The binder covers a patch of a DUF3303 domain-containing protein from Actinomycetes where a helix lies beside β-strands and their connecting loops. The binder is a nanobody, a single antibody domain with three variable loops (CDR1, CDR2 and CDR3) on a conserved framework.

Target sequence: MPLFMVIEHYVHGARVVYERFAAQGRMLPDGVSFIDSWIVDEPEPRTCYQLMRAPDREALDLWISRWSDVMDVECFPVIDSATAQSRRSPASAGDA

Starting nanobody: EVQLVESGGGLVQAGGSLRLSCVASGITLSPGLMAWYRQPPGNERDWVATIGIINTQYADSVKGRFTVSRDNAKNTLYLQMNSLEPEDTATYYCWDALNRIWGQGTLVTVSS

Here is the predicted structure of the unmutated complex.
């Protein structure tokens, strides 16, 4: 199942985001899962990098729609480094 | 009563341009997430572009050629499509995240 890096911009501040999270959790729809997240280390939390799993962008957009009033969200598909190296190395397949 | 209606599709030669419109009725477009998707003939629906509160995003296949924008005075979302390629042939749909509604679609055909 595809991985997406999600960048959350707290355009109205972190408080409204954290309050919704405390009250309602992540509100993940079926087929969408949270893996981990990282907040940029600055005095006021403004940017979160979040790794998620979803079948496609449309499924992820359903989740995003539950948050898009309190944050702007960018996202893009990602792969791990091992997978990226495998795709780039036809010579690796020839070595077998 | 609440609906999104796409228009502006049609037949265009490769290298040409089209501007799609998505007009909302029964609601006012708000500063929230709206998106364009497309469904090529015989294929699944693919994401094209998203406009949020301050950011826009594009699928890799359309970056630099397509621009999403909105005009609140006209209650309209736009997709400007330049340098069109035959692979852009699809039915284009707009989507409004807040109300979770889809438009009916507008067909774009790009001929060589």
């Amino acid at each position: 199942m595809p991985l997406f890096m999600v960048i959350e911009h707290y355009v109205h501040g972190a408080r409204v985001v954290y309050e919704r999270f405390a009250a309602q959790g992540r509100m993940l729809p079926d087929g969408v899962s949270f893996i981990d997240s990282w907040i940029v280390d600055e005095p006021e939390p403004r940017t979160c990098y979040q790794l998620m799993r979803a079948p496609d962008r449309e499924a992820l957009d359903l989740w995003i729609s539950r948050w898009s009033d309190v944050m702007d969200v960018e996202c893009f598909p990602v792969i791990d480094s091992a997978t990226a190296q495998s795709r780039r190395s036809p010579a690796s397949a020839g070595d077998a | 009563e609440v609906q999104l209606v796409e228009s502006g599709g049609g037949l265009v030669q490769a290298g040409g341009s089209l501007r799609l419109s998505c007009v909302a009725s029964g609601i006012t477009l708000s500063p929230g997430l709206m998106a364009w998707y497309r469904q090529p003939p015989g294929n699944e629906r693919d994401w094209v572009a998203t406009i949020g509160i301050i950011n826009t995003q594009y699928a890799d296949s359309v970056k630099g050629r397509f621009t999403v924008s909105r005009d609140n005075a006209k209650n309209t979302l736009y997709l400007q499509m330049n340098s069109l390629e035959p692979e852009d042939t699809a039915t284009y749909y707009c989507w409004d995240a807040l109300n979770r509604i889809w438009g009916q679609g507008t067909l774009v055909t790009v001929s060589s």

Residues are numbered sequentially along each chain, not by an antibody convention. Every structure here, and every gain, loss or tie, is estimated by computation rather than measured.

At the outset, the nanobody's framework and CDR3 face the target's helix, from Arg57 to Ser65, while CDR2 runs along the strand that holds the target's Asp72 and Glu74. Each variant is built on the best design so far, called the reference, and compared with it. The starting nanobody is the first reference.

The first variant has serine in place of Gly52 in CDR2 and methionine in place of Trp95 in CDR3. The glycine only grazes the target's Asp72, while the tryptophan rests against Asp61 and Ser65 on the helix. The variant is far inferior by the score, and no reliable binding arrangement emerges. A flexible methionine may be a poor substitute for a broad, rigid ring, but the two swaps cannot be judged separately.

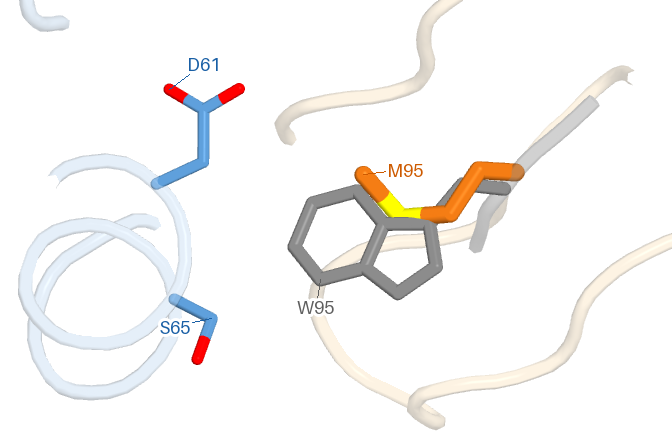
Methionine in place of Trp95 near the target's Asp61 and Ser65, with the old side chain gray, the new one orange and target residues blue. In every panel, a dashed line is a polar contact in that particular model; some don't hold up in repeat predictions, and the text doesn't count them.

Next come serine in place of Leu33 in CDR1 and glutamate in place of Gln57 in CDR2. The leucine touches the target's Ile64 and Ser68. The glutamine lies against the target's Glu74 and hydrogen-bonds to its Arg57 and the backbone of its Cys75. The modelled interface deteriorates sharply, leaving the nanobody's placement uncertain. Glutamate cannot donate a hydrogen bond as an amide does, and it brings negative charge near Glu74, although the serine may share the blame.

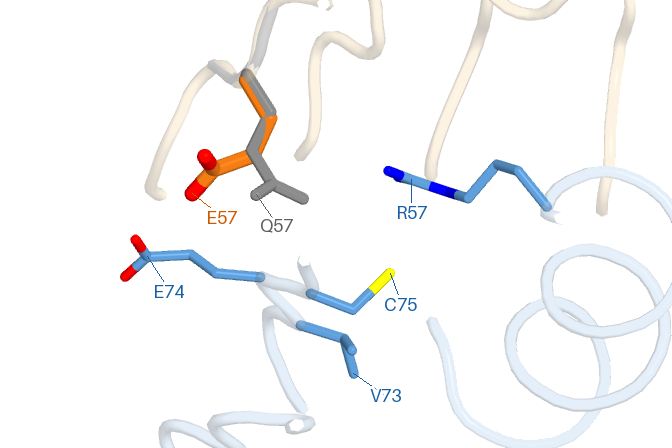
Glutamate in place of the nanobody's Gln57, overlaid on the reference pose beside the target's Arg57, Val73, Glu74 and Cys75.

Another variant has alanine in place of Gly52, the residue that skims the target's Asp72. This design is superior by the score and becomes the reference. The alanine still only brushes Asp72, and the nanobody's Asn55 stops pressing against that residue, so the contacts do not explain the gain. Alanine allows fewer backbone conformations than glycine and may steady CDR2.

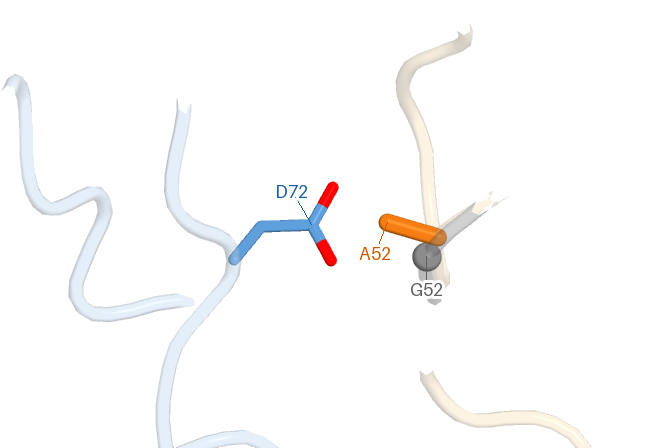
Alanine in place of Gly52, with the target's Asp72.

Further along CDR2 comes phenylalanine in place of Asn55. The asparagine hydrogen-bonds to the target's Asp72 through both backbone and side chain, and touches Glu74. The modelled interface improves, and the phenylalanine joins Ala52 in the reference. The hydrogen bonds are gone, but the ring lies across the target's Asp72, Val73 and Glu74. Elsewhere, the nanobody's Ile54 reaches the target's His9 and its Leu98 reaches Asp69, while its Gln57 leaves Glu74. Covering the strand with a flat ring seems to be worth more than the lost polar contacts: even acidic residues offer carbon atoms to rest on.

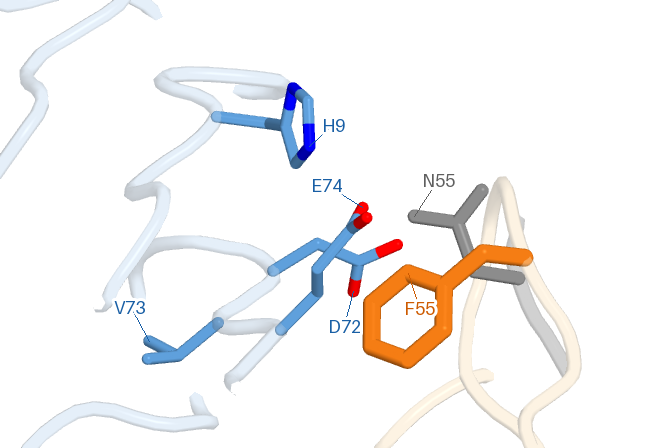
Phenylalanine in place of Asn55, with the target's His9, Asp72, Val73 and Glu74.

In CDR3, the next swap puts leucine in place of Ala97, whose methyl group sits against the target's Ser65. By the score the variant is inferior, and the alanine stays. Leucine touches more of the helix, spanning Asp61, Ile64 and Ser65. The nanobody's Leu33 also settles against Ser68, and its Tyr37 bonds to the backbone of Glu58. However, its Trp95 and Arg100 both lose Ser65, including the arginine's hydrogen bond. The larger side chain probably makes its own contacts by displacing its neighbours.

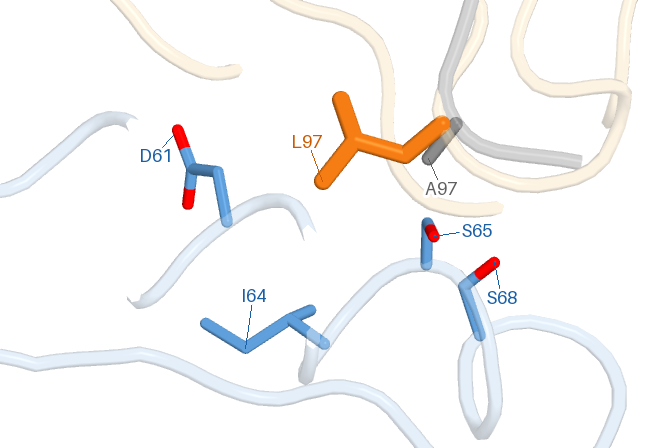
Leucine in place of Ala97, with the target's Asp61, Ile64, Ser65 and Ser68.

The same position then receives isoleucine in place of Ala97, again facing the target's Ser65. Here the modelled interface deteriorates greatly, and no dependable pose is found. Isoleucine branches right next to the backbone, so it may be even harder than leucine to fit into a tight space.

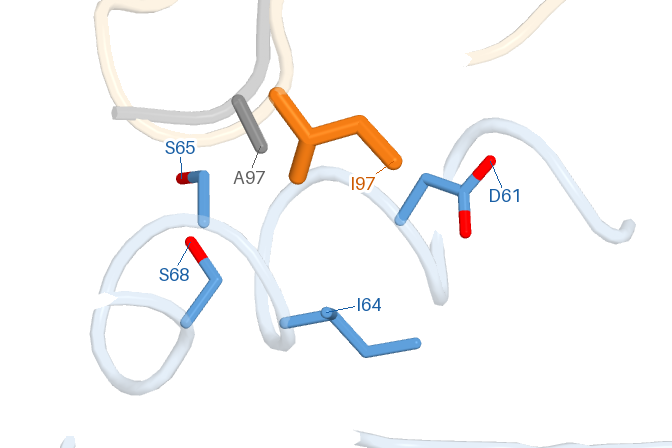
Isoleucine in place of Ala97, with the target's Asp61, Ile64, Ser65 and Ser68.

Back in CDR2, a variant carries arginine in place of Ile54. The isoleucine nestles against the target's His9, Val11 and Asp72, and its backbone hydrogen-bonds to Asp72. The result is far inferior by the score. Only the backbone bond survives, and the arginine forms no salt bridge with the nearby aspartate. A long, charged side chain appears to suit this spot poorly, giving up the old contacts and offering nothing in return.

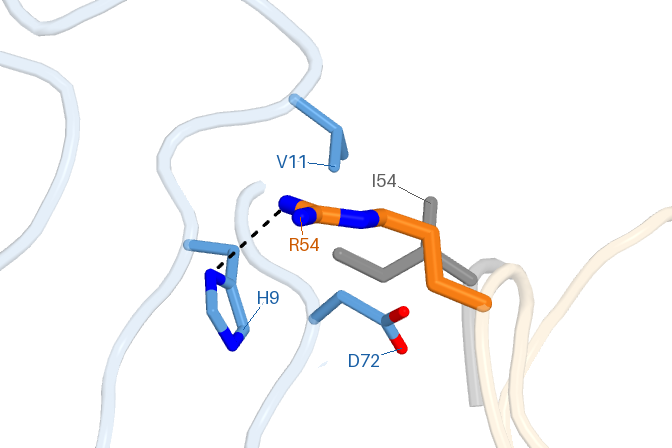
Arginine in place of Ile54, with the target's His9, Val11 and Asp72.

The following swap is valine in place of Thr50, a CDR2 residue that hydrogen-bonds to the target's Arg57. A large deterioration of the modelled interface follows, and the complex can no longer be placed with confidence. Valine has nearly the shape of threonine but carries a methyl group instead of the hydroxyl. The comparison therefore suggests that the hydroxyl matters, probably as a partner for the arginine.

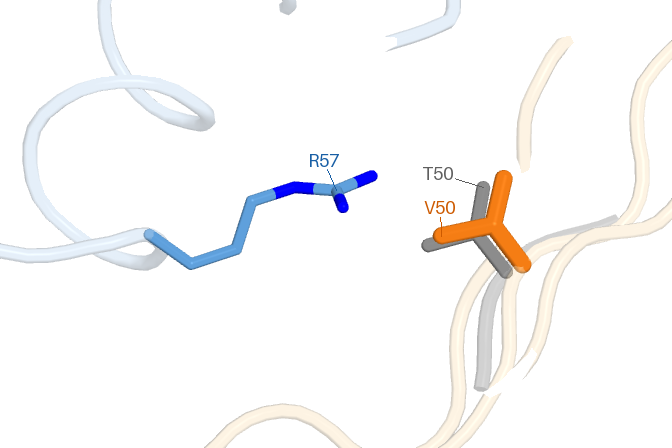
Valine in place of Thr50, with the target's Arg57.

Two CDR3 swaps now come together: tyrosine in place of Trp95 and glutamine in place of Ala97. Both original residues touch the target's Ser65, and the tryptophan also covers Asp61. This pair is far inferior by the score and yields no trustworthy model of the complex. Glutamine may crowd the helix, as leucine and isoleucine seem to, and tyrosine offers a smaller ring. Either change could be responsible.

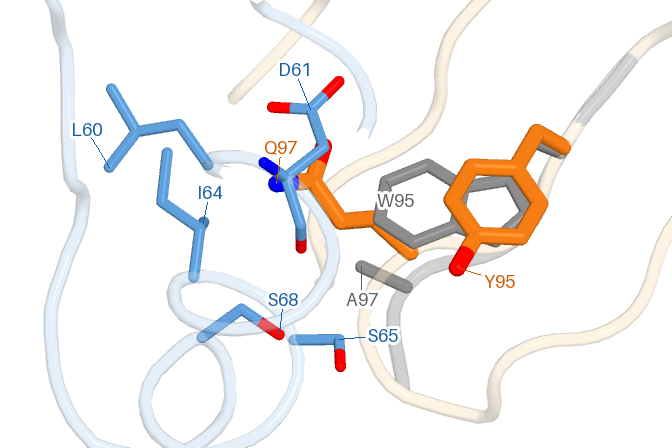
Tyrosine in place of Trp95 and glutamine in place of Ala97, overlaid on the reference pose with the target's Leu60, Asp61, Ile64, Ser65 and Ser68.

Another design puts proline in place of Thr50, the hydrogen-bond partner of the target's Arg57. The modelled interface deteriorates severely, with no settled pose. Like valine, proline lacks the hydroxyl, and its ring may also distort the nanobody's backbone.

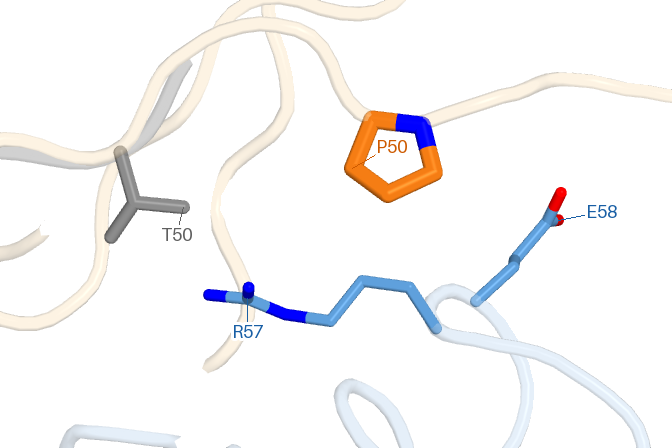
Proline in place of Thr50, overlaid on the reference pose with the target's Arg57 and Glu58.

In CDR1, the next variant has glutamate in place of Leu33. In the current reference this leucine makes only glancing contact with the target's Ile64, Ser68 and Val73. By the score the variant is far inferior, and its docking is unresolved. A light contact evidently does not leave a position free to take any residue. The likely cost is a negative charge shielded from water among nonpolar side chains, close to the target's Asp61.

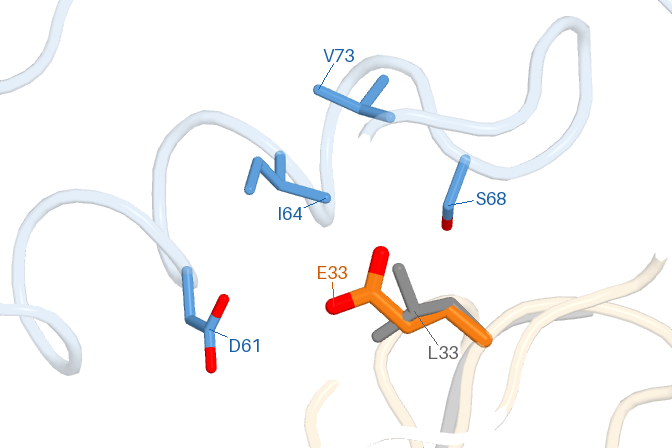
Glutamate in place of Leu33, overlaid on the reference pose with the target's Asp61, Ile64, Ser68 and Val73.

Nearby comes methionine in place of Ala35, a CDR1 residue with no consistent contact with the target. The modelled interface deteriorates markedly, and no convincing pose remains. There is no lost contact to account for this. The longer side chain may disturb the nanobody's own packing or intrude on the space between the proteins.

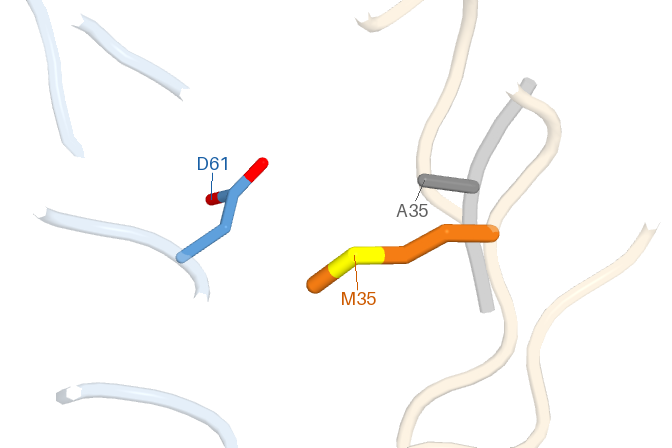
Methionine in place of Ala35, with the target's Asp61.

A further pair combines proline in place of Leu33 with asparagine in place of Ala97. The leucine lightly touches the target's Ile64, Ser68 and Val73, and the alanine meets Ser65. This variant is inferior by the score by a wide margin, and its binding geometry is uncertain. Proline removes a backbone hydrogen-bond donor, while asparagine enlarges a position that seems short of room. Their separate effects are unknown.

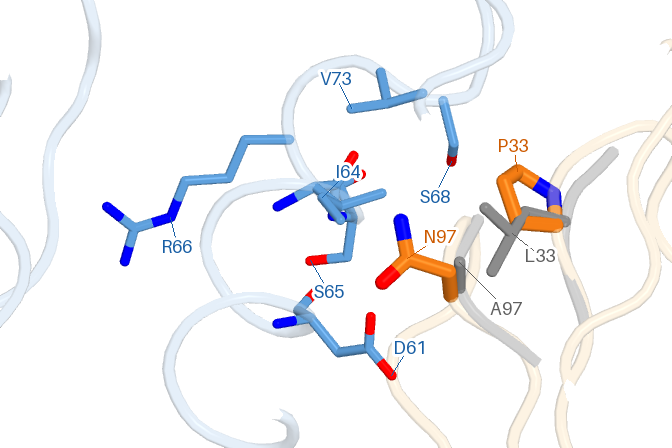
Proline in place of Leu33 and asparagine in place of Ala97, overlaid on the reference pose with the target's Asp61, Ile64, Ser65, Arg66, Ser68 and Val73.

Then comes phenylalanine in place of Leu33, at the same loose contact with the target's Ile64, Ser68 and Val73. The score is about level, and the reference keeps its leucine. The ring sits firmly against Asp61, Ile64 and Ser68, but the nanobody's Leu98 loses the target's Asp69. There appears to be room for a large nonpolar group, with the gain perhaps offset by the loss.

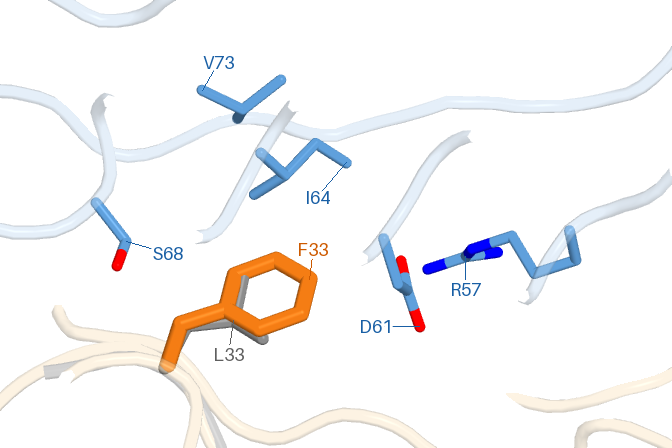
Phenylalanine in place of Leu33, with the target's Arg57, Asp61, Ile64, Ser68 and Val73.

The next swap is threonine in place of Ile54, which touches the target's His9, Val11 and Asp72 and bonds to Asp72 through its backbone. The modelled interface is essentially unchanged in quality, so isoleucine is retained. Threonine gives up the nonpolar contacts, keeps the backbone bond and adds a side-chain hydrogen bond to Asp72. The new bond plausibly compensates, which would explain why this compact residue is tolerated where arginine is not.

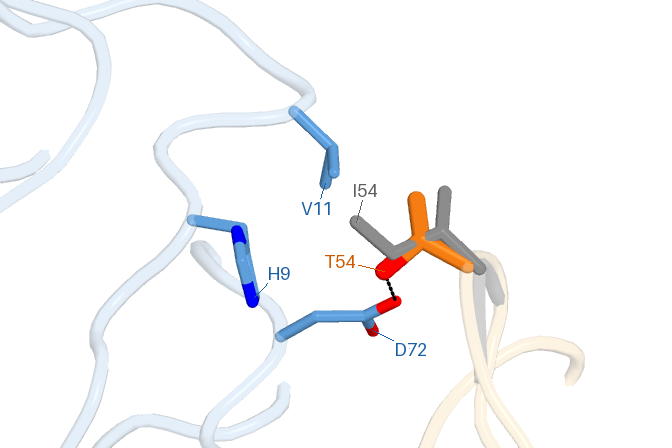
Threonine in place of Ile54, with the target's His9, Val11 and Asp72.

Another variant has only asparagine in place of Trp95, the ring that covers the target's Asp61 and Ser65. It proves far inferior by the score, with no credible pose. Because the swap stands alone, it gives direct evidence that this position matters. A small polar side chain probably leaves a gap against the helix.

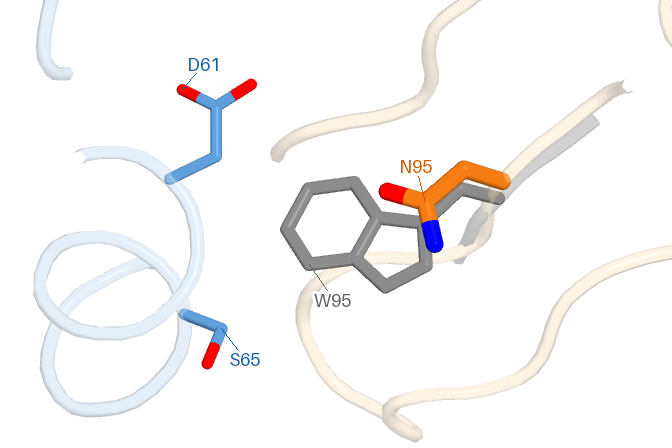
Asparagine in place of Trp95, with the target's Asp61 and Ser65.

Alanine in place of Leu33 is then paired with arginine in place of Ile53 in CDR2. The leucine skims the target's Ile64, Ser68 and Val73, while the isoleucine rests on Asp72 and bonds to it through the backbone. The modelled interface improves greatly, and both swaps enter the reference. The backbone of Ala33 now hydrogen-bonds to the target's Ser68. Arg53 keeps the backbone bond to Asp72, adds a salt bridge to it, lies against Val11 and Asp72, and bonds to the backbone of Ser68. The nanobody's Gln57 regains Glu74, while its Ile54 loses Val11. Unlike arginine at position 54, this one finds an acidic partner, and the smaller alanine may let CDR1 approach more closely. Neither swap is tested alone, so the credit belongs to the pair.

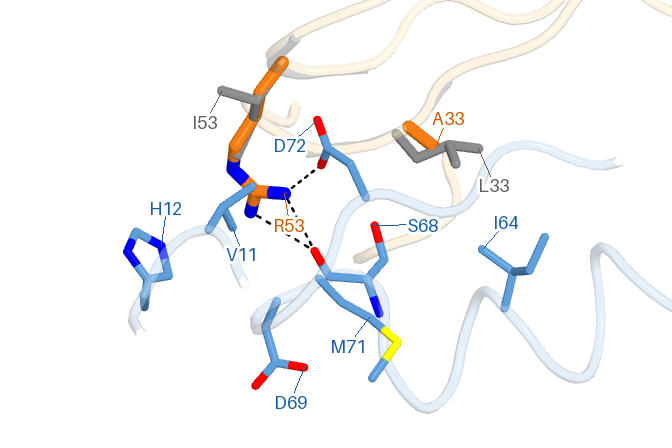
Arginine in place of Ile53 and alanine in place of Leu33, with the target's Val11, His12, Ile64, Ser68, Asp69, Met71 and Asp72.

This design is the best overall. It carries Ala33, Ala52, Arg53 and Phe55, is far superior to the starting nanobody by the score, and has a confidently predicted interface.

Final nanobody: EVQLVESGGGLVQAGGSLRLSCVASGITLSPGAMAWYRQPPGNERDWVATIARIFTQYADSVKGRFTVSRDNAKNTLYLQMNSLEPEDTATYYCWDALNRIWGQGTLVTVSS

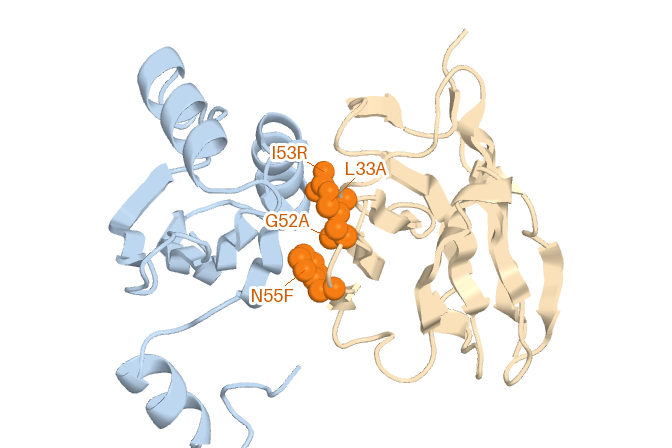
The final complex, with the target pale blue, the nanobody pale orange and the side chains that differ from the start as orange spheres.

Against this target, the predictions favor a CDR2 gathered around the target's Asp72. That means alanine at nanobody position 52, backbone hydrogen bonds from positions 53 and 54, a compact isoleucine or threonine at 54, and an aromatic ring at 55 lying along the strand. They also favor a salt-bridging arginine at 53 together with alanine at 33, a pair that engages the target's Ser68 as well.

Along the helix, the predictions favor keeping the nanobody's Thr50 hydroxyl for the target's Arg57, the broad Trp95 over Asp61 and Ser65, and the small Ala97 beside it. The framework residues Tyr37, Arg45, Trp47 and Trp102 also contact this helix, though no variant tests them. The changes to avoid are added bulk at nanobody positions 35 and 97, a small polar residue at 95, loss of the hydroxyl at 50, arginine at 54, and negative charge at 33 and possibly at 57.